# Tuning a nanobody against ribosomal protein uS17

An arginine on a strand of bacterial small ribosomal subunit protein uS17 offers a binder two things at once: a charged tip to pair with and a long hydrocarbon stem to lean against. The binder here is a nanobody of 114 residues.

Target sequence: MAARKLQGTVVSDKMDKTRVVAVSRLAKHPIYQKMYKVTARFKAHDEQNEYKMGDVVIIEETRPVSRDKRFRIVGKI

Starting nanobody: DVQLQESGGGLVQAGGSLRLSCAASGSNFDIYALGWWRQAPGKEREFVARIWATGSTELADSVKGRFTISIDSAENTLALQMNRLKPEDTAVYYCFAFSDRDYWGQGTQVTVSS

This is the structural model for those sequences.
Amino acid sequence: MAARKLQGTVVSDKMDKTRVVAVSRLAKHPIYQKMYKVTARFKAHDEQNEYKMGDVVIIEETRPVSRDKRFRIVGKI
Amino acid sequence: DVQLQESGGGLVQAGGSLRLSCAASGSNFDIYALGWWRQAPGKEREFVARIWATGSTELADSVKGRFTISIDSAENTLALQMNRLKPEDTAVYYCFAFSDRDYWGQGTQVTVSS
Repeated sequence: MAARKLQGTVVSDKMDKTRVVAVSRLAKHPIYQKMYKVTARFKAHDEQNEYKMGDVVIIEETRPVSRDKRFRIVGKI
Repeated sequence: DVQLQESGGGLVQAGGSLRLSCAASGSNFDIYALGWWRQAPGKEREFVARIWATGSTELADSVKGRFTISIDSAENTLALQMNRLKPEDTAVYYCFAFSDRDYWGQGTQVTVSS
């Protein structure tokens, strides 16, 4: 697995060639030692403006397209 | 770092059921997905099931309708419920965590006799 792929949901499609994708992860609470969900947002490149708000997508880590954009969308579920 | 410990493997007759568990522990616990892979003798390790932190699940075609994957966040465990087992399901089953890198358990043997 040379490139890291994450599953997320498009939560903004307003930028040209860029989508904001919400990706969830499990973290461990330092006191209760239980897993809990944490959601982070990533900018992902969408060259054709193909993906829309609400789409469940797979994003892949890439060389940075811009300072804040280190992912691209590679498919929809 | 994430440590994974499988349990629940064993010998079962065809048509039977087993429930595998995988305890997740360690520090810097950032897991995007948990899952199960299996390896039969002389074969490559193959995907069985995955559950994403969102709750979305994926199952290999060969196990759909028979296996169910779940997380118990209170117990920090991943489970694989295996029903209607077939001899073809015989393999070492590995727990897998997708995080900053790939983490693997030691594996647990499942043997399904005909």

That arginine is the target's R25, and the nanobody meets the site around it with all three binding loops (CDR1, CDR2 and CDR3) and part of its framework. Numbering runs sequentially along each chain, with no antibody scheme, and every mutation is in the binder. All structures and outcomes are computed rather than measured, each effect coming from a comparison of predicted interfaces. Each variant is built on, and judged against, the best design so far.

## 1. F98→L

Will the target be bound less tightly after F98→L? No, it is predicted to be bound more tightly.

In CDR3, F98 lies against the target's R4, K5 and L6, whereas leucine rests against R4 alone. The smaller side chain may fit more comfortably, though the contacts do not explain the gain. L98 is carried forward.

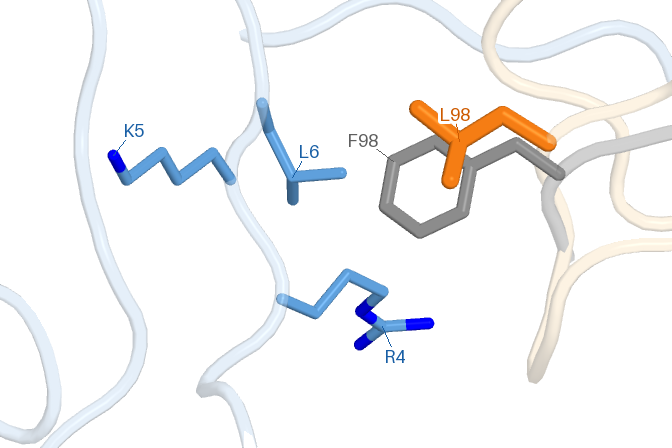
F98→L beside target R4, K5 and L6, with the old side chain gray, the new one orange and target residues blue. Here and below, any dashes link polar atoms that lie close in one sampled model; some don't hold up in repeat predictions, and the text doesn't count them.

## 2. W52→H

Would W52→H make a stronger or weaker binder? A weaker one, by prediction.

W52 in CDR2 covers the target's L6 and Q7. Histidine stays against Q7 and hydrogen-bonds to it, but leaves L6, and the binder's T54 loses its own bond to Q7. Trading one hydrogen bond for another probably cannot repay the lost hydrophobic contact, so W52 stays.

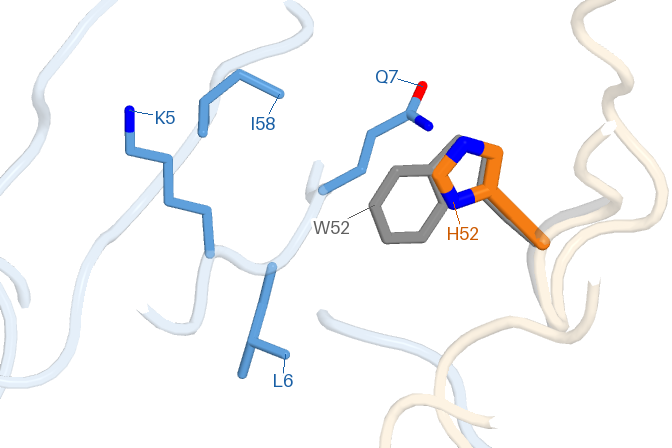
W52→H with target K5, L6, Q7 and I58.

## 3. D100→R

Could you say whether D100→R is favourable for binding? It is computed to be neutral.

Either side chain at this CDR3 position only grazes the target's R4, which may be why reversing the charge matters so little. A new contact between binder F29 and target A27 brings no evident benefit. D100 is retained.

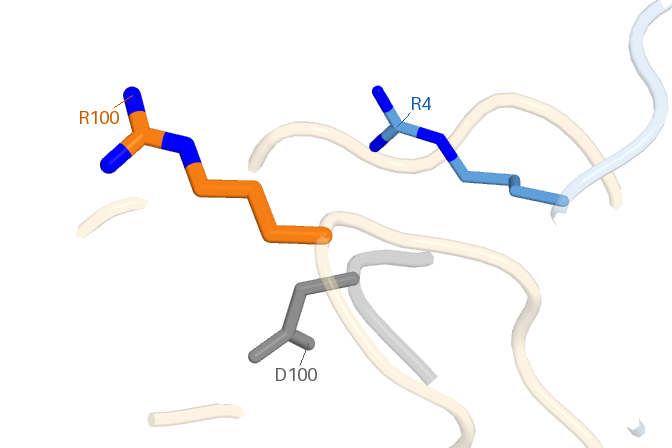
D100→R with target R4.

## 4. Y32→R

Should we expect Y32→R to boost binding? No, expect a decline.

Y32 in CDR1 nestles against the target's L6, V23 and R25. Arginine still reaches L6 and R25, but misses V23 and brings positive charge close to R4 and R25. Neighbouring contacts shift both ways, with losses including binder W52 against target L6 and the backbone bond from binder S99 to R4. Repulsion and a poorer fit may both contribute, and the mutation is dropped.

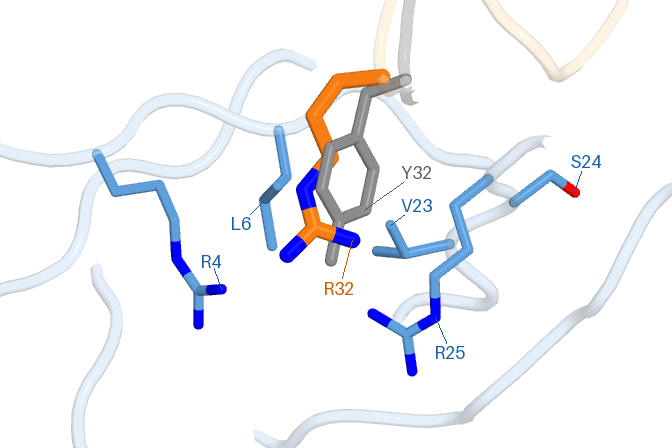
Y32→R among target R4, L6, V23, S24 and R25.

## 5. Y32→Q

Can Y32→Q be regarded as beneficial for engaging the target? No, it is predicted to be detrimental.

Of the tyrosine's target partners, glutamine keeps only L6. Binder F29 and I31 gain contacts, but W52 leaves target L6, and T54 and S99 lose their hydrogen bonds to the target. Glutamine is uncharged, which suggests that removing the ring is costly even without repulsion. The tyrosine stays.

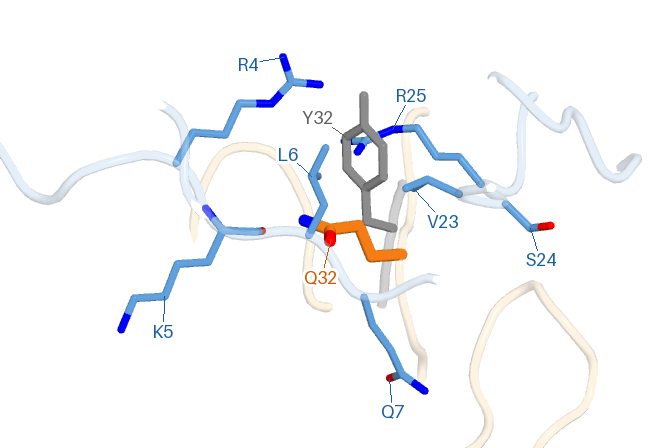
Y32→Q with target R4 to Q7 and V23 to R25.

## 6. Y32→K

Would you label Y32→K a gain, a loss or neutral for binding? A predicted loss.

Lysine gives up the target's L6 and V23 and only brushes R25. Binder F29 and I31 again pick up contacts, with target A27 and L26 respectively. Nothing is lost elsewhere, so the likely cost is local: a flexible, charged chain fails to cover the surface that the flat ring occupies. Y32 is kept.

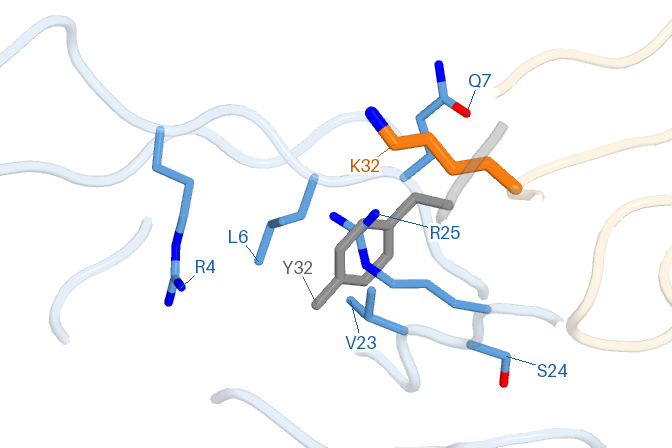
Y32→K with target R4, L6, Q7 and V23 to R25.

## 7. Y32→E

Will the nanobody hold the target less tightly after Y32→E? Yes, far less tightly, according to the prediction.

An acid might seem suited to the target's nearby arginines, yet glutamate lies against R25 without forming a salt bridge and abandons L6 and V23. The gains at binder F29 and I31 recur, but D30 no longer rests against target R25, W52 leaves target L6, and T54 loses its bond to target Q7. An unpaired charge probably suits this partly hydrophobic patch badly. Y32 remains.

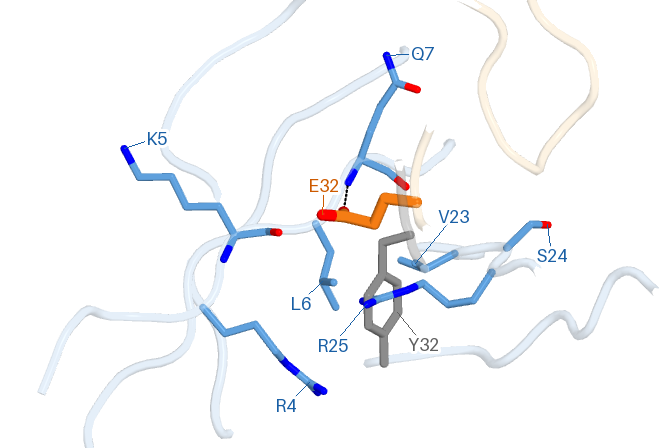
Y32→E with target R4 to Q7 and V23 to R25.

## 8. S56→I

If S56→I is made, is the result a stronger or weaker binder? It is modelled as stronger.

S56 in CDR2 only skims the target's Q7. Isoleucine also reaches the target's V56 and I77, although all these contacts are faint. A branched nonpolar side chain plausibly suits those hydrophobic neighbours better than a small hydroxyl does. I56 joins L98 in the best design so far.

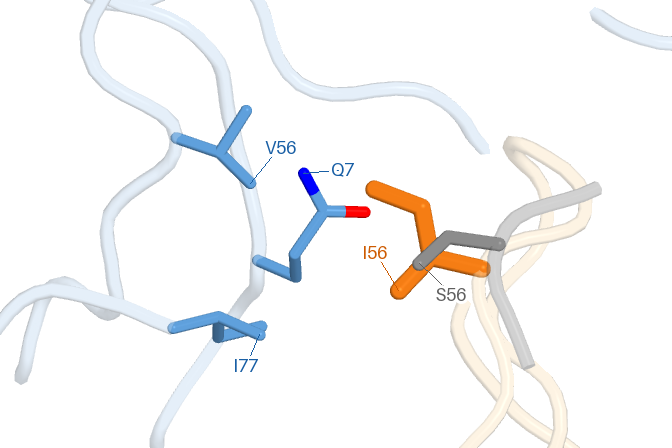
S56→I with target Q7, V56 and I77.

## 9. S99→W

Is S99→W a favourable change for binding? No, the computed effect is unfavourable.

This CDR3 residue hydrogen-bonds to the target's R4 through its backbone, and tryptophan preserves that bond without adding a contact. The contacts leave the decline unexplained, though the loop may struggle to accommodate the bulk. S99 stays.

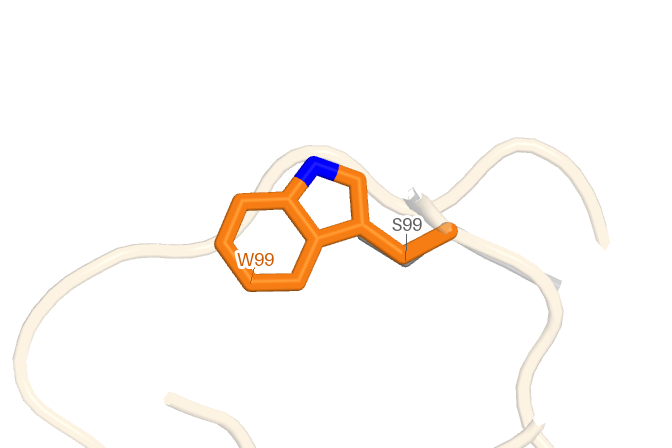
S99→W, with no target residue close enough to be drawn.

## 10. N28→D

Should we expect tighter binding from N28→D? No, expect essentially no change.

Neither asparagine nor aspartate at this CDR1 position makes lasting contact with the target. Although the site is rich in lysine and arginine, an added negative charge seems to achieve little without a partner. The mutation is not kept.

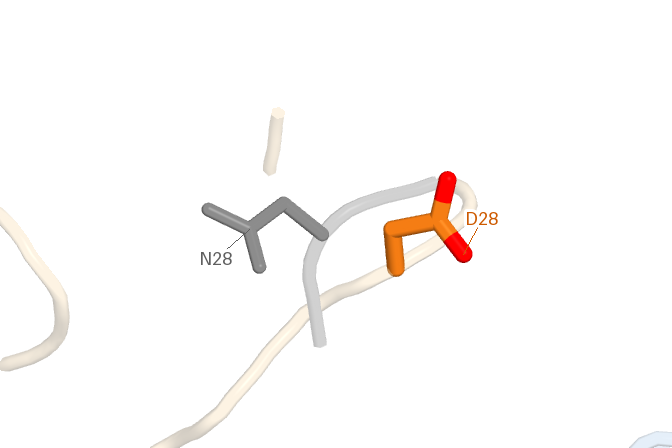
N28→D, with no target residue near enough to show.

## 11. I31→F

Does I31→F count as beneficial for engaging the target? No, it is modelled as detrimental.

I31 in CDR1 makes a backbone-to-backbone hydrogen bond with target L26. Phenylalanine keeps it and adds contact with target L26 and M35, while binder F29, D30 and I56 also gain interactions. However, binder G26 loses its bond to target K28, and framework S73 loses both its backbone bond and its close fit with M35. The ring appears to gain its place at the expense of more useful contacts, so I31 remains.

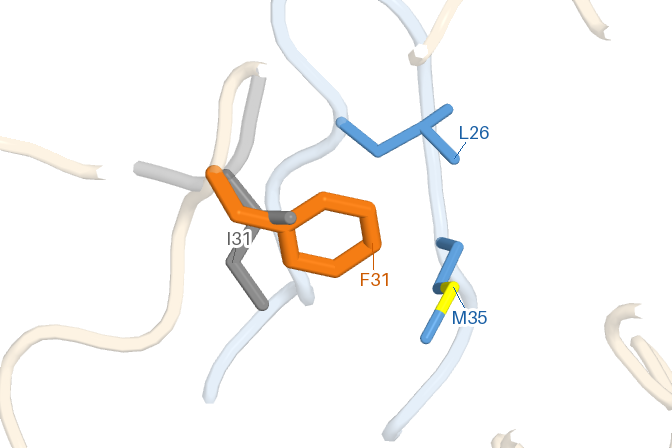
I31→F with target L26 and M35.

## 12. L34→R

Is L34→R a gain, a loss or neutral for binding? The prediction is a loss.

Both side chains at this CDR1 position scarcely reach the target's L26. The differences lie elsewhere: binder A53 parts from L26, and S73 again loses its backbone bond and contact with target M35. A long, charged residue may disturb how the nanobody presents those positions. L34 is retained.

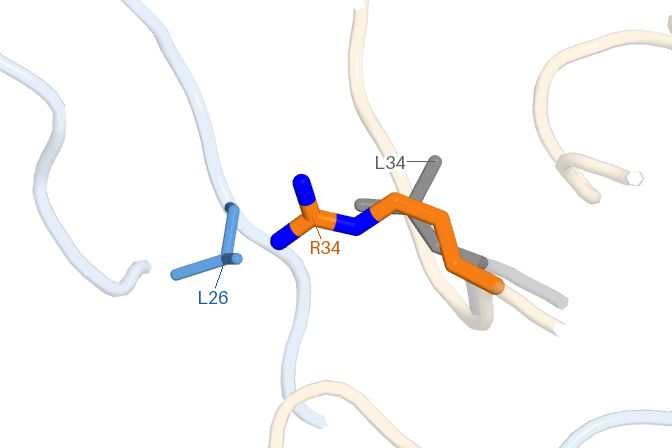
L34→R with target L26.

## 13. D30→E

Will the target be held less tightly after D30→E? No, about equally tightly in the prediction.

D30 in CDR1 leans on the target's R25 and forms a salt bridge with it. Glutamate does both as well, presumably because the flexible arginine accommodates an acid that is one carbon longer. With nothing gained, D30 stays.

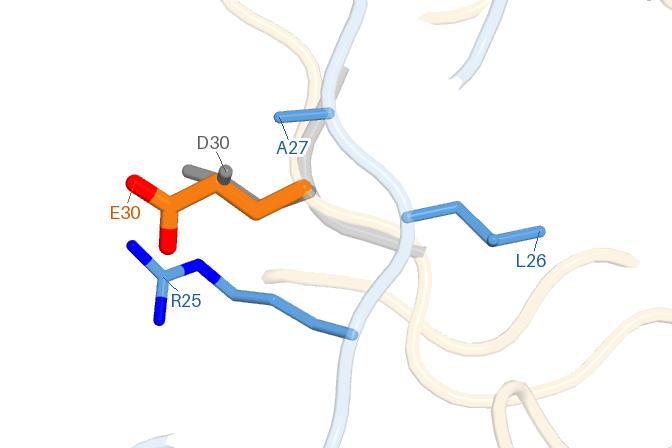
D30→E with target R25, L26 and A27.

## 14. I56→Y

Would you call the I56→Y variant a stronger or weaker binder? Neither, as its predicted binding is comparable.

Isoleucine lightly touches the target's Q7, V56 and I77. Tyrosine settles more firmly against Q7 and I77 but no longer reaches V56. These changes may offset one another, and closer contact need not mean a better interface. The binder keeps I56.

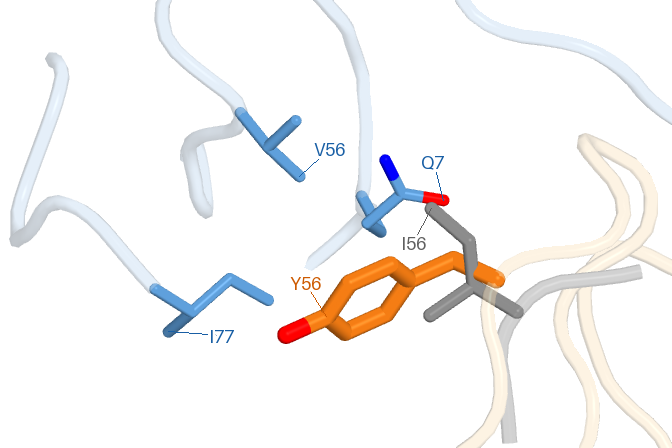
I56→Y with target Q7, V56 and I77.

## 15. T54→S

Could you say whether T54→S favours binding? Yes, it is predicted to be favourable.

Threonine and serine both carry a hydroxyl, and at this CDR2 position both hydrogen-bond to the target's Q7. The contacts therefore do not explain the gain, though shedding a methyl group may let the loop sit more easily. S54 is carried forward with I56 and L98.

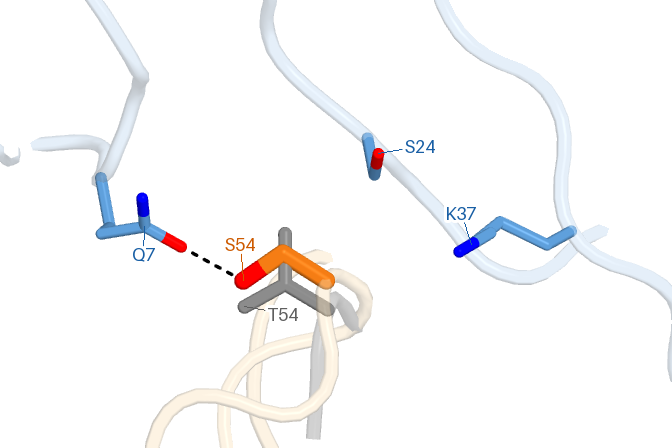
T54→S with target Q7, S24 and K37.

## 16. W52→F

Should we expect a boost in binding from W52→F? No, a decline is expected.

In the best design so far, W52 spans the target's L6, Q7 and I58. Phenylalanine keeps only Q7, losing both hydrophobic partners. Together with the histidine variant, this suggests that the position needs the breadth of tryptophan's fused rings. W52 is kept.

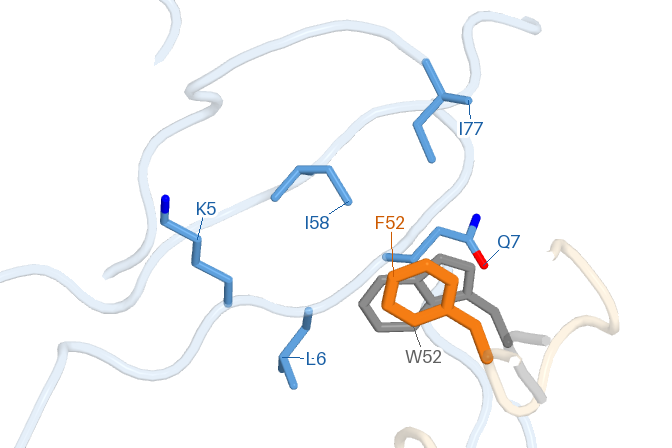
W52→F with target K5, L6, Q7, I58 and I77.

## 17. N28→D

With S54 now in the binder, can N28→D be regarded as beneficial? No, it is computed to be inconsequential.

As before, neither residue holds a stable contact with the target, so the change in CDR2 seems to give this CDR1 position no new role. N28 stays.

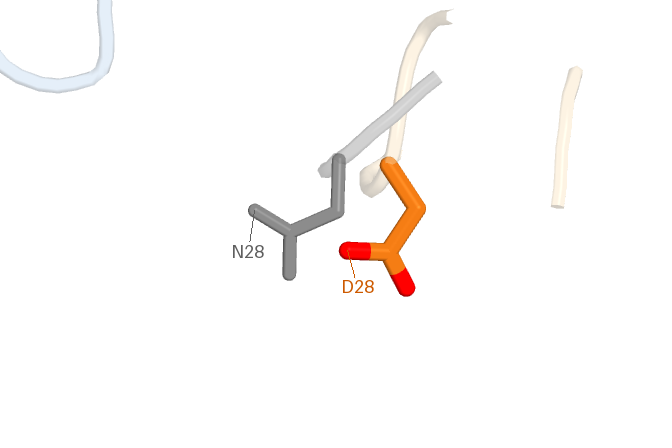
N28→D, with no target residue within drawing range.

## 18. S54→I

How would you label S54→I for binding: gain, loss or neutral? A large predicted loss.

Isoleucine has no hydroxyl, and the hydrogen bond to target Q7 gives way to glancing contacts with Q7, T9, S24 and K37. A bulky nonpolar group probably fits poorly among these polar target residues. That reading agrees with the predicted order here, with serine ahead of threonine and isoleucine far behind serine. S54 remains.

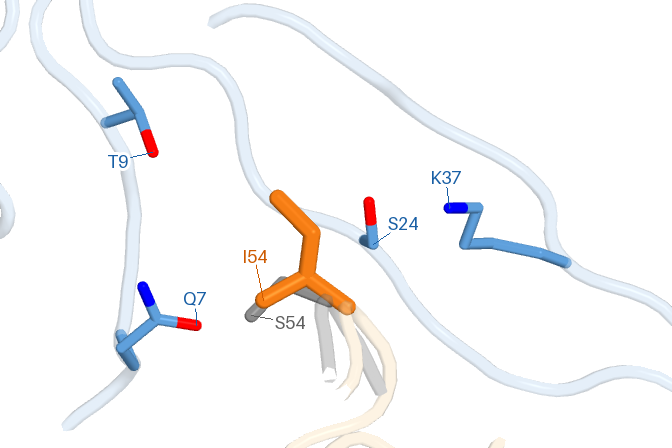
S54→I with target Q7, T9, S24 and K37.

## The resulting design

The best design overall carries T54→S + S56→I + F98→L. It is predicted to bind far better than the starting nanobody, and its interface is modelled with confidence.

Final sequence: DVQLQESGGGLVQAGGSLRLSCAASGSNFDIYALGWWRQAPGKEREFVARIWASGITELADSVKGRFTISIDSAENTLALQMNRLKPEDTAVYYCFALSDRDYWGQGTQVTVSS

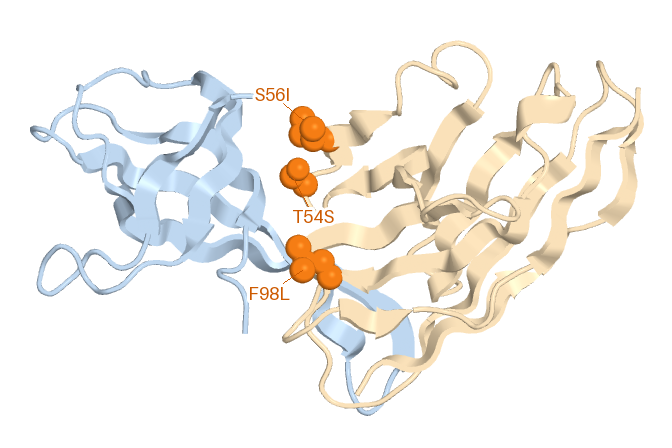
The whole final complex, with the target pale blue, the binder pale orange and the side chains from T54→S + S56→I + F98→L as orange spheres.

## What this target wants from a binder

The predictions favour two aromatic residues around the target's L6: binder Y32, which also meets target V23 and R25, and binder W52, which extends to target Q7 and I58. Beside them, an acid at binder position 30 pairs with R25, and aspartate and glutamate serve about equally. Position 54 does best with a small hydroxyl bonding to Q7. At the edges, the predictions prefer leucine to phenylalanine at binder position 98, against target R4, and isoleucine to serine at 56, where it ends up resting on target V56. Tyrosine is comparable to isoleucine there.

Hydrogen bonds involving the backbone carry much of the remaining interface, joining binder G26 to target K28, I31 to L26, S73 to M35, N76 to Q33 and M35, and S99 to R4. The predictions favour keeping binder I31 and L34, since the larger replacements tried break part of this network. They give no reward for changing the charge at binder positions 28 or 100, and they argue against tryptophan at 99, smaller rings at 52, flexible polar or charged side chains at 32 (glutamate above all), and nonpolar bulk in place of the hydroxyl at 54.